# Shaping a minibinder against a DUF6573 family protein

A tyrosine projects from a helix of the target, a DUF6573 family protein from the Bacillus cereus group, offering a ring to pack against and a hydroxyl for hydrogen bonding. An 87-residue minibinder covers this helix and a neighbouring strand with its helices 3 and 4.

Target sequence: MNSLFGPAIHTYTRAEAIADGSLIDISNTAKEAGITIPIAITKRVFDFMVDNESEKDPVAMDWKTYDICSMLVYAAKRLPGNSEMLYPIVRICNGEESNVNLKATILGGDNGEPVFTVSLPDED

Starting binder: MSKKEEAIKLLEEAMELFDKAGDTLPSEELIEIIEAIVKLMPDSENAQNLLKYYKHSYNKGPSLEFKKNVKLFMKLYVETLEEEMEQ

A model of the two together, with the target as the first chain:
């Protein structure tokens, strides 16, 4: 007699990634920049771009988050219809300036809704 | 001069004034130039988004990155306008 149920399948959900800190939900800041779908950055983006100063300042971190969102708005307009895009942004860390690229992807969320995820270009 | 050429000139003027400001907060003169670009090209979402980005930071205090990223946005917008004019 075949099993009435296939093997139990549990996939790592977006909600779990946000809950465990692998993704940081930035949707509230993104709304101020004009992004109306859910958006999160990876922990690596957060550490590299947002929480990257020796002296921690939550207000400064909010501003850096807003920059991530505003530059994505430009990239989304330039490359309409692409599910994955690279966009440039200026990074300053303890006074050192560099130009970096971020990767933005549009995929289905846990309920099939479109969501943005922002990651470093070398992240999976 | 086309509207796109005129917008490029205004963007270049804004970037020049922005460079002269150094590390200080952006001035209302820059807002006026960006507003002129929006009036010139009212259907440009790039112009509208540039204005939103600049005014948000002007009103609430800029990040250290803000000044550099707004300039980067302006440079990319110039490139987009130039590409559209070549097509």
């Amino acid at each position: 007699m075949n099993s009435l149920f296939g093997p139990a399948i549990h996939t790592y959900t977006r909600a779990e990634a946000i809950a465990d800190g692998s993704l940081i939900d930035i949707s509230n800041t993104a709304k101020e920049a004009g992004i109306t779908i859910p958006i999160a950055i990876t922990k690596r983006v957060f550490d590299f771009m947002v929480d990257n100063e020796s002296e921690k300042d939550p207000v400064a971190m909010d501003w850096k988050t807003y920059d991530i969102c505003s530059m994505l708005v430009y990239a989304a307009k330039r490359l309409p219809g692409n599910s994955e895009m690279l966009y440039p942004i200026v990074r300053i860390c303890n006074g050192e300036e560099s130009n970096v690229n971020l990767k933005a992807t549009i995929l289905g969320g846990d309920n099939g809704e479109p969501v943005f995820t922002v990651s470093l270009p070398d992240e999976d | 001069m086309s509207k796109k050429e005129e917008a490029i000139k205004l963007l270049e003027e804004a970037m020049e004034l922005f460079d002269k400001a150094g590390d200080t907060l952006p001035s209302e003169e820059l807002i006026e130039i960006i507003e002129a670009i929006v009036k010139l090209m009212p259907d440009s979402e790039n112009a509208q988004n540039l204005l939103k980005y600049y005014k948000h930071s002007y009103n609430k205090g800029p990040s250290l990155e803000f000044k550099k990223n707004v300039k980067l946005f302006m440079k990319l917008y110039v490139e987009t306008l130039e590409e559209e004019m070549e097509q």

All structures and outcomes here are computed, and none has been confirmed by experiment.

That tyrosine, target Tyr74, lies near the target's basic Lys77 and Arg78, with the acidic target Asp67 two turns earlier. Below, target residues are labelled as such, and all others are the binder's. Each mutant is made from and compared with the template, the best design so far, and its changes carry forward only if it becomes the new template.

## Along the two contact helices

With L64A+T80I+E83A, the binder is predicted to rank below the template. On helix 4, Ile80 replaces hydrogen bonds to target Tyr74 and Arg78 with packing, Ala83 loses the salt bridge to that arginine, and Ala64 scarcely reaches target Ile92. Any of these losses could contribute.

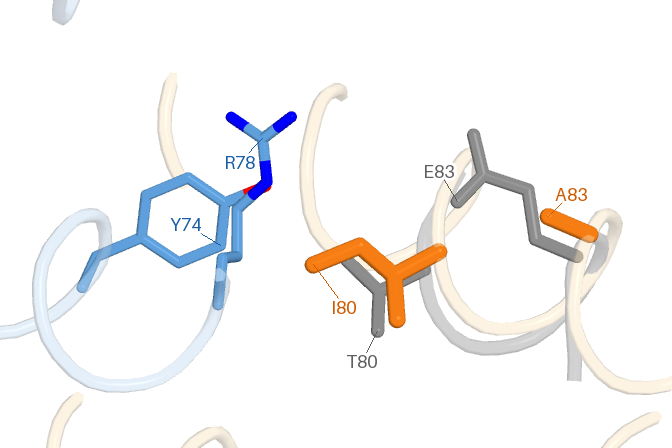
T80I+E83A beside target Tyr74 and Arg78, with old side chains gray, new ones orange and target residues blue. These views use one predicted model apiece and draw its polar contacts as dashes; the discussion ignores those that don't recur across predictions.

Predicted binding after Y53A+K68R+L72A deteriorates sharply, and the binder cannot be placed reliably. In the template, Tyr53 hydrogen-bonds to target Asp67, Lys68 pairs with target Glu97, and Leu72 rests against target Met71, Pro88 and Ile89. Arginine preserves the charge, so the alanines are likelier causes, though neither is tested alone.

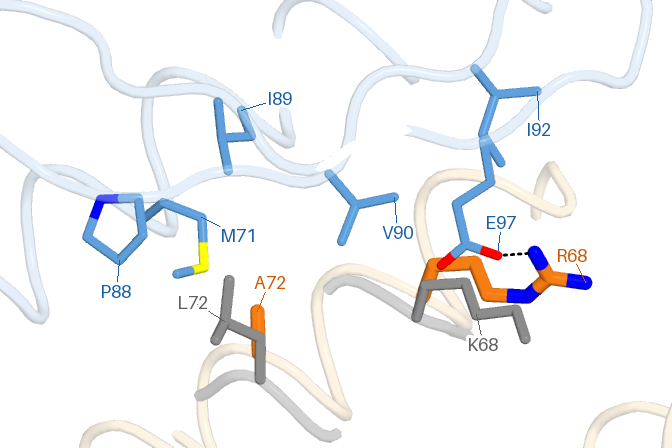
K68R+L72A near target Met71, Pro88, Ile89 and Glu97.

Should L30V+N46D+H56Y+F66A be made, recognition of the target is expected to improve. Asp46 on helix 3 still lies against target Tyr74 and adds salt bridges to target Lys77 and Arg78, a plausible but unisolated source of the gain. Tyr56 keeps histidine's hydrogen bond to target Glu32, while positions 30 and 66 make little or no contact. This mutant becomes the template.

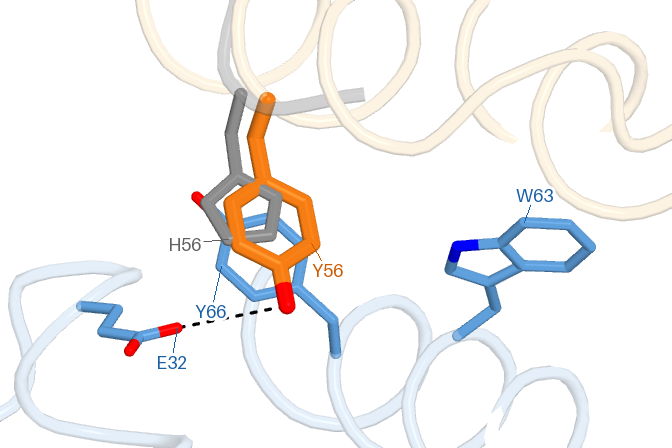
H56Y beside target Glu32, Trp63 and Tyr66.

As I read the prediction, D46R+N69I+L76Y+T80W is a large loss for binding. The binder docks differently. Arg46 gives up both salt bridges, perhaps repelled by the basic patch. Ile69 on helix 4 lacks asparagine's hydrogen bonds to target Asp67 and the target Val90 backbone, and settles against target Ala60, Lys64 and Ile92.

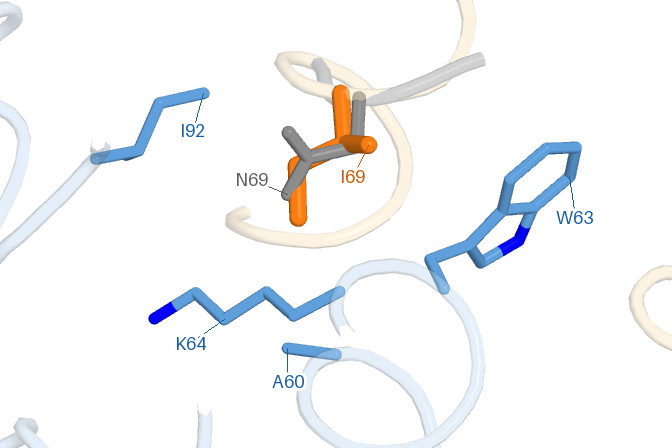
N69I near target Ala60, Lys64 and Ile92, with the old binder laid onto the new pose.

For the Y53F+L76I mutant, computed affinity declines. Phe53 on helix 3 still meets target Tyr66 and Ser70 but has no hydroxyl to bond with target Asp67, and Ile76 loses touch with target Pro88. Either the polar tip at 53 or leucine's shape at 76 may matter.

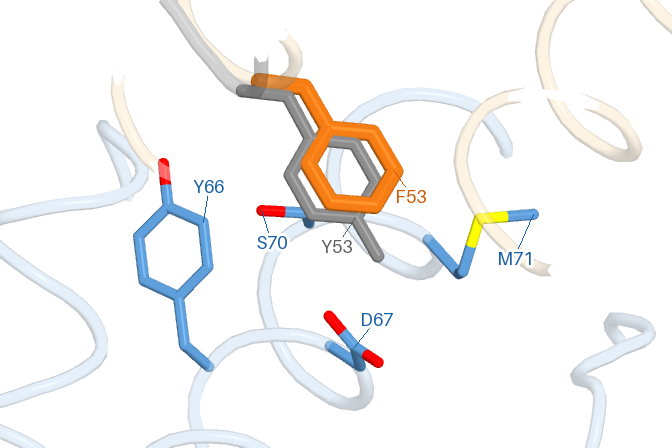
Y53F among target Tyr66, Asp67, Ser70 and Met71.

## The target strand and the charged rim

With D46I+E65W+A66F, the binder is predicted to fall below the template. Ile46 cannot form the salt bridges to target Lys77 and Arg78. On helix 4, Trp65 loses glutamate's salt bridge to target Lys64 and its hydrogen bond to the target Ile92 backbone. New packing between Phe66 and target Trp63 apparently does not compensate.

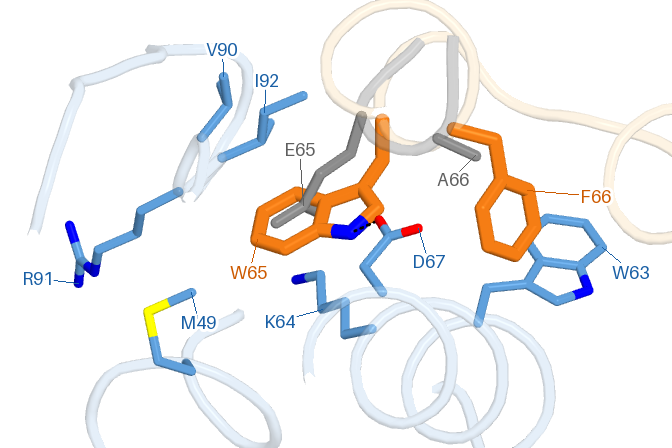
E65W+A66F near target Trp63, Lys64 and Ile92.

Modelled binding after K52I+L64R+L72Y deteriorates greatly, leaving no trustworthy arrangement to inspect. Tyrosine may be too bulky for leucine's place against target Met71, Pro88 and Ile89, and Arg64 puts a charge where leucine meets target Ile92 in the template.

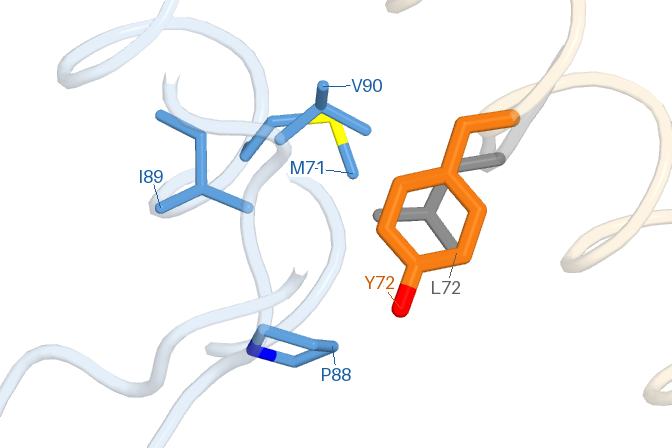
L72Y beside target Met71, Pro88, Ile89 and Val90.

Should Y53F+N69Q be made, recognition is expected to deteriorate severely. Both positions lose their hydrogen bonds to target Asp67, although Gln69 still bonds to the target Val90 backbone. The fall exceeds that of the earlier mutant containing Y53F, suggesting that glutamine's extra methylene fits poorly at 69.

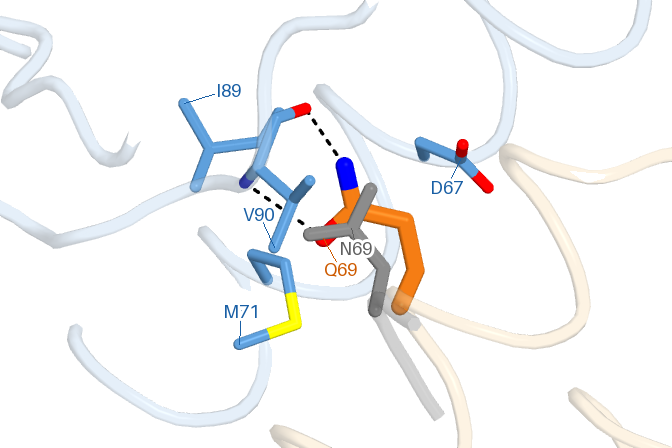
N69Q beside target Asp67, Met71 and Val90.

On my reading, E45L+K60I is a predicted loss for binding. Both changes lie on helix 3. Ile60 touches target Trp63 as lysine does, whereas Leu45 trades a salt bridge with target Lys77 for simple packing. The missing charge pair is a reasonable explanation.

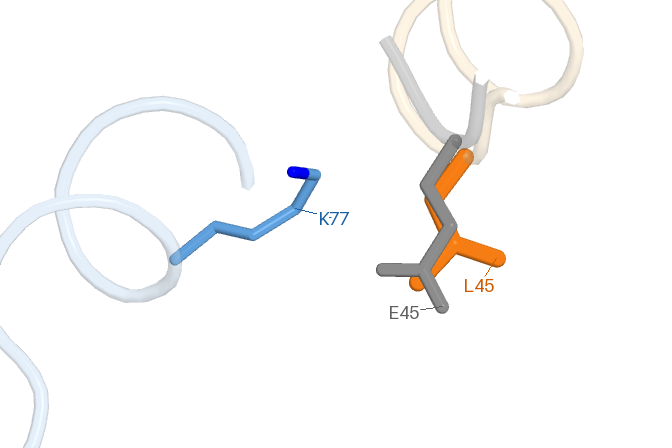
E45L beside target Lys77.

For the D46Q+E65I+N69Q+Y77R mutant, predicted affinity declines steeply, and no dependable complex emerges. The changes remove the charge at 46 and the polar group at 65, lengthen residue 69 and add a positive charge near target Tyr74. Their effects cannot be separated.

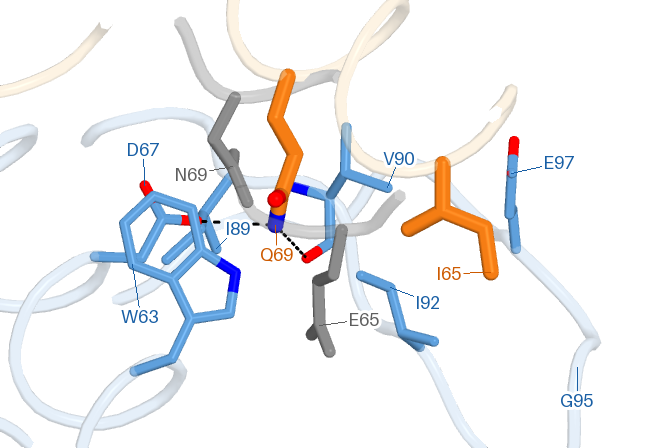
N69Q+E65I near target Asp67, Val90 and Ile92.

## The middle of the target helix

With T24G+I37V+Y53Q, the binder is predicted to rank above the template. Gln53 keeps the hydrogen bond to target Asp67 and adds one to target Ser70, while Tyr56 gains one to target Asp62. Taken with the alanine and phenylalanine mutants, this suggests that position 53 needs hydrogen bonding more than a ring. Gly24 and Val37 make no lasting contact but may also contribute. This mutant becomes the template.

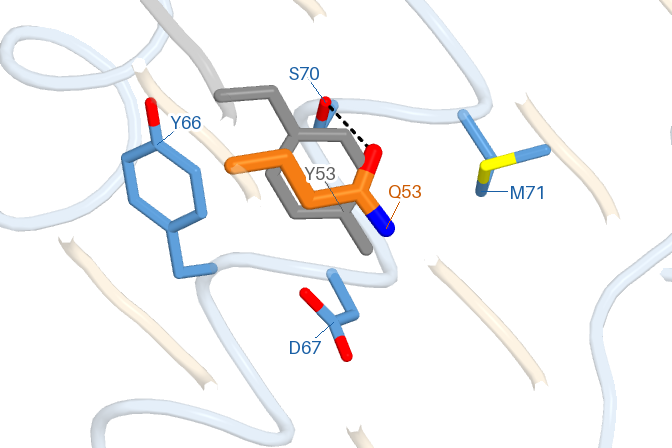
Y53Q among target Tyr66, Asp67 and Ser70.

Computed binding after E45M+S63L+F73L deteriorates markedly. Met45 forfeits the salt bridge to target Lys77, and Tyr56 parts from target Asp62, even as Leu63 in the loop gains packing against target Ala60 and Trp63. Leu73 still contacts target Met71 and Tyr74 but may fill that space less well than phenylalanine.

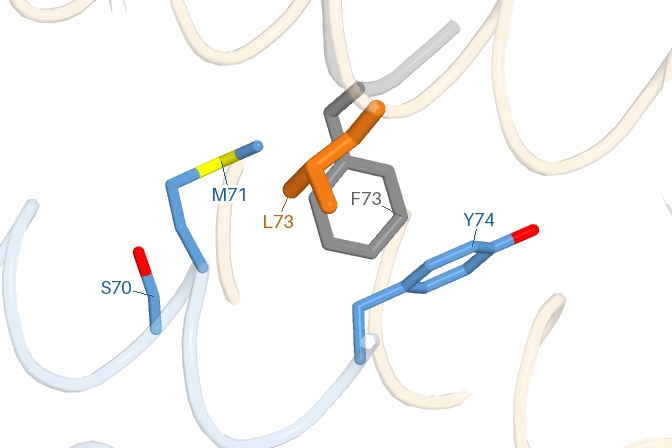
F73L beside target Ser70, Met71 and Tyr74.

Should K52A+A66R+N69Q+T80S be made, recognition is expected to deteriorate sharply. Arg66 gains a salt bridge to target Asp67, but Ser57 loses its hydrogen bond there. Ala52 drops a bond to the target Glu32 backbone, Ser80 drops one to target Tyr74, and Gln69 may crowd target Met71 and Ile89. A new salt bridge has to be weighed against everything that changes around it.

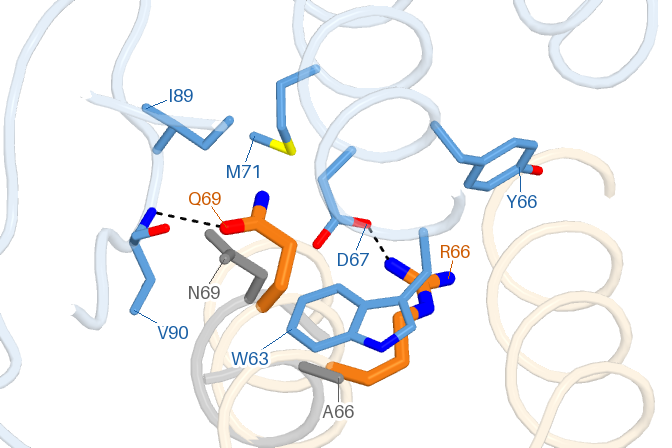
N69Q+A66R near target Trp63, Asp67, Met71 and Val90.

I read L64A+A66E+L72P+F73W as a heavy loss for predicted binding. The binder finds no convincing position on the target. Proline probably disrupts helix 4 while removing leucine's packing, and Glu66 may be repelled by target Asp67.

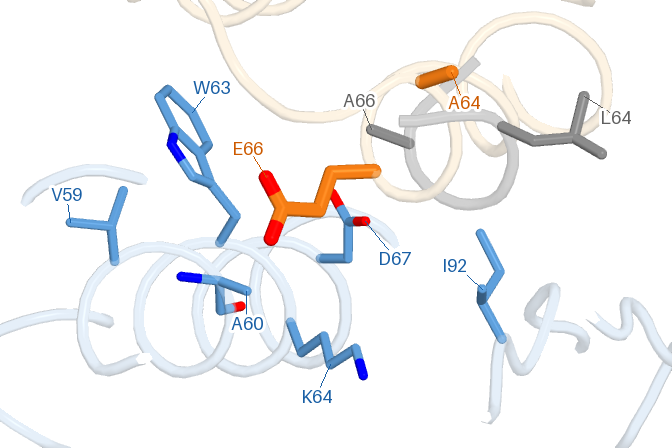
A66E+L64A near target Trp63, Lys64, Asp67 and Ile92.

## The interface edges and outer surface

For the N49S+E65W mutant, modelled affinity declines greatly. Ser49 gains a hydrogen bond to target Lys77, and Trp65 spreads over target Ala60, Trp63, Lys64 and Ile92. However, the bond to the target Ile92 backbone again disappears, as do those from Tyr56 and Ser57 to target Asp62 and Asp67. The bulky ring may unsettle this polar network.

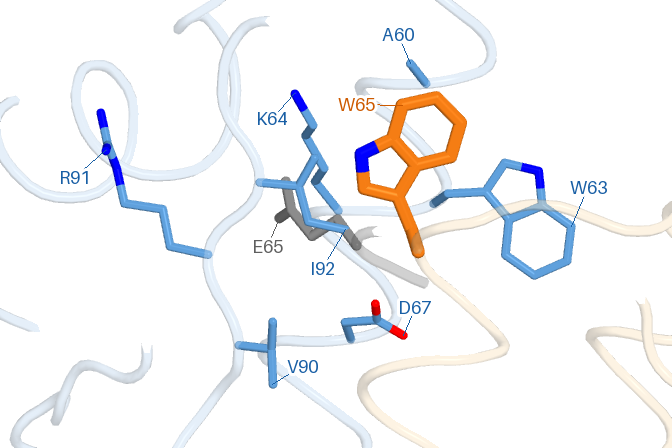
E65W among target Ala60, Trp63, Lys64 and Ile92.

With S27A+E82K, the binder is expected to rank above the template. Neither position 27, in a loop, nor 82, on helix 4, holds a steady contact before or after, and Leu64 ceases to pack against target Ile92. The contacts do not explain the gain. This mutant becomes the template.

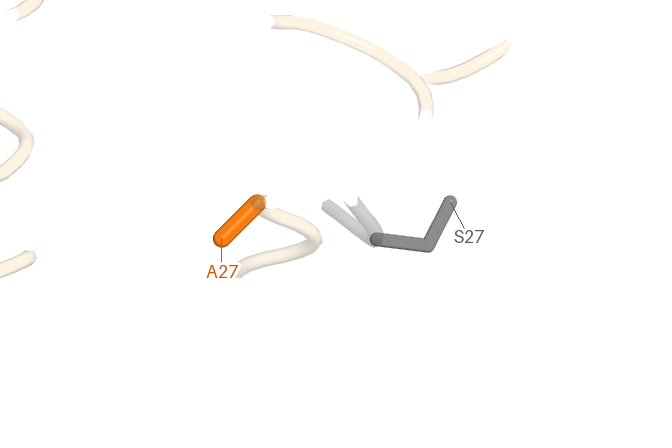
S27A, with no target residue near enough to draw.

Predicted binding after E45D+E65D+L76M deteriorates. Asp45 retains the salt bridge to target Lys77, and Met76 adds packing against target Met71 and Pro88. The shorter Asp65 loses both target Arg91 and the bond to the target Ile92 backbone, suggesting that charge cannot substitute for reach here.

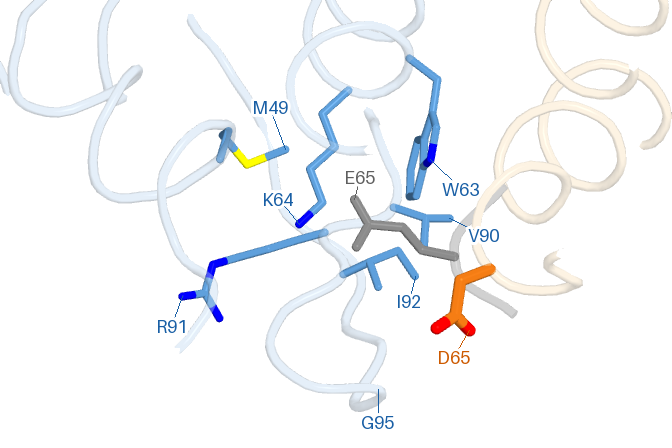
E65D near target Trp63, Arg91 and Ile92.

Should E45Q+Y56H+N69F be made, recognition is expected to deteriorate greatly. The binder's placement becomes uncertain. Gln45 lacks the charge that pairs with target Lys77, Phe69 has no side-chain group to bond with the target Val90 backbone, and His56 may not reach target Asp62. Since the starting design docks with His56, the other changes are more suspect.

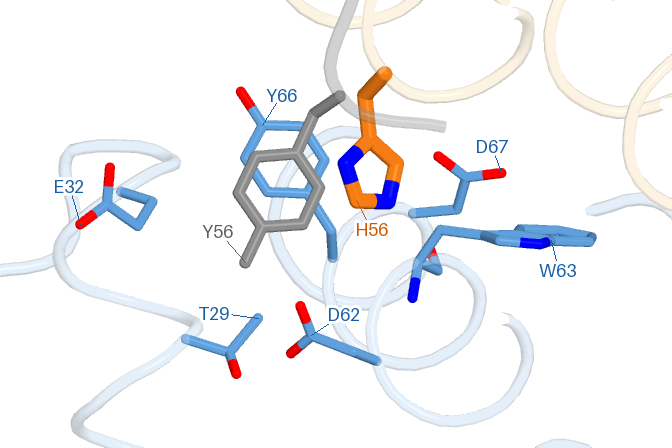
Y56H near target Glu32, Asp62, Trp63 and Tyr66, with the mutant laid onto the template's pose.

## The whole interface

The best design is the template that emerges from S27A+E82K. It carries T24G+S27A+L30V+I37V+N46D+Y53Q+H56Y+F66A+E82K, has a confidently modelled interface, and ranks far above the start in predicted binding.

Final binder: MSKKEEAIKLLEEAMELFDKAGDGLPAEEVIEIIEAVVKLMPDSEDAQNLLKQYKYSYNKGPSLEAKKNVKLFMKLYVETLKEEMEQ

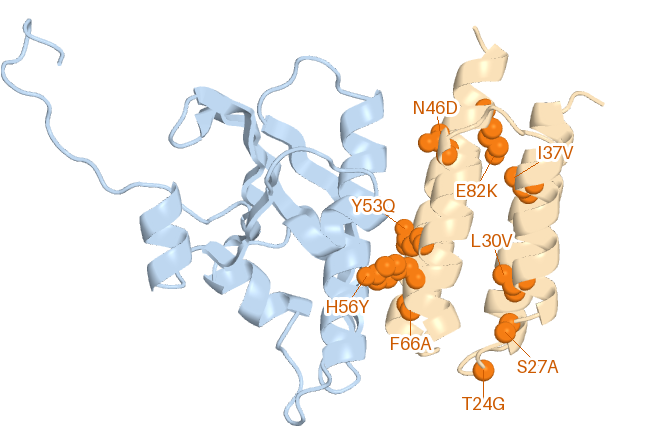
The final complex, with the target pale blue, the binder pale orange and side chains that differ from the start as orange spheres.

The predictions favor a hydrophobic centre surrounded by well-fitted polar groups, although grouped changes leave each position's role an inference. Leu72, Phe73 and Leu76 cover target Met71, Tyr74, Pro88 and Ile89. Acids at 45 and 46 meet the basic patch of target Lys77 and Arg78, and Thr80 hydrogen-bonds to target Tyr74 and Arg78. Along the target helix, Gln53, Tyr56 and Ser57 bond to target Ser70, Asp62 and Asp67, respectively. At the strand, Glu65 and Asn69 have the lengths to engage the backbone of target Ile92 and Val90, while Lys68 pairs with target Glu97.

The predictions disfavor removing the negative charge at 45 or 46, placing a nonpolar residue at 53, shortening residue 65 or making it hydrophobic, enlarging Asn69, and putting alanine, tyrosine or proline at 72. On this surface, they favor keeping a well-placed hydrogen bond or salt bridge over exchanging it for hydrophobic bulk.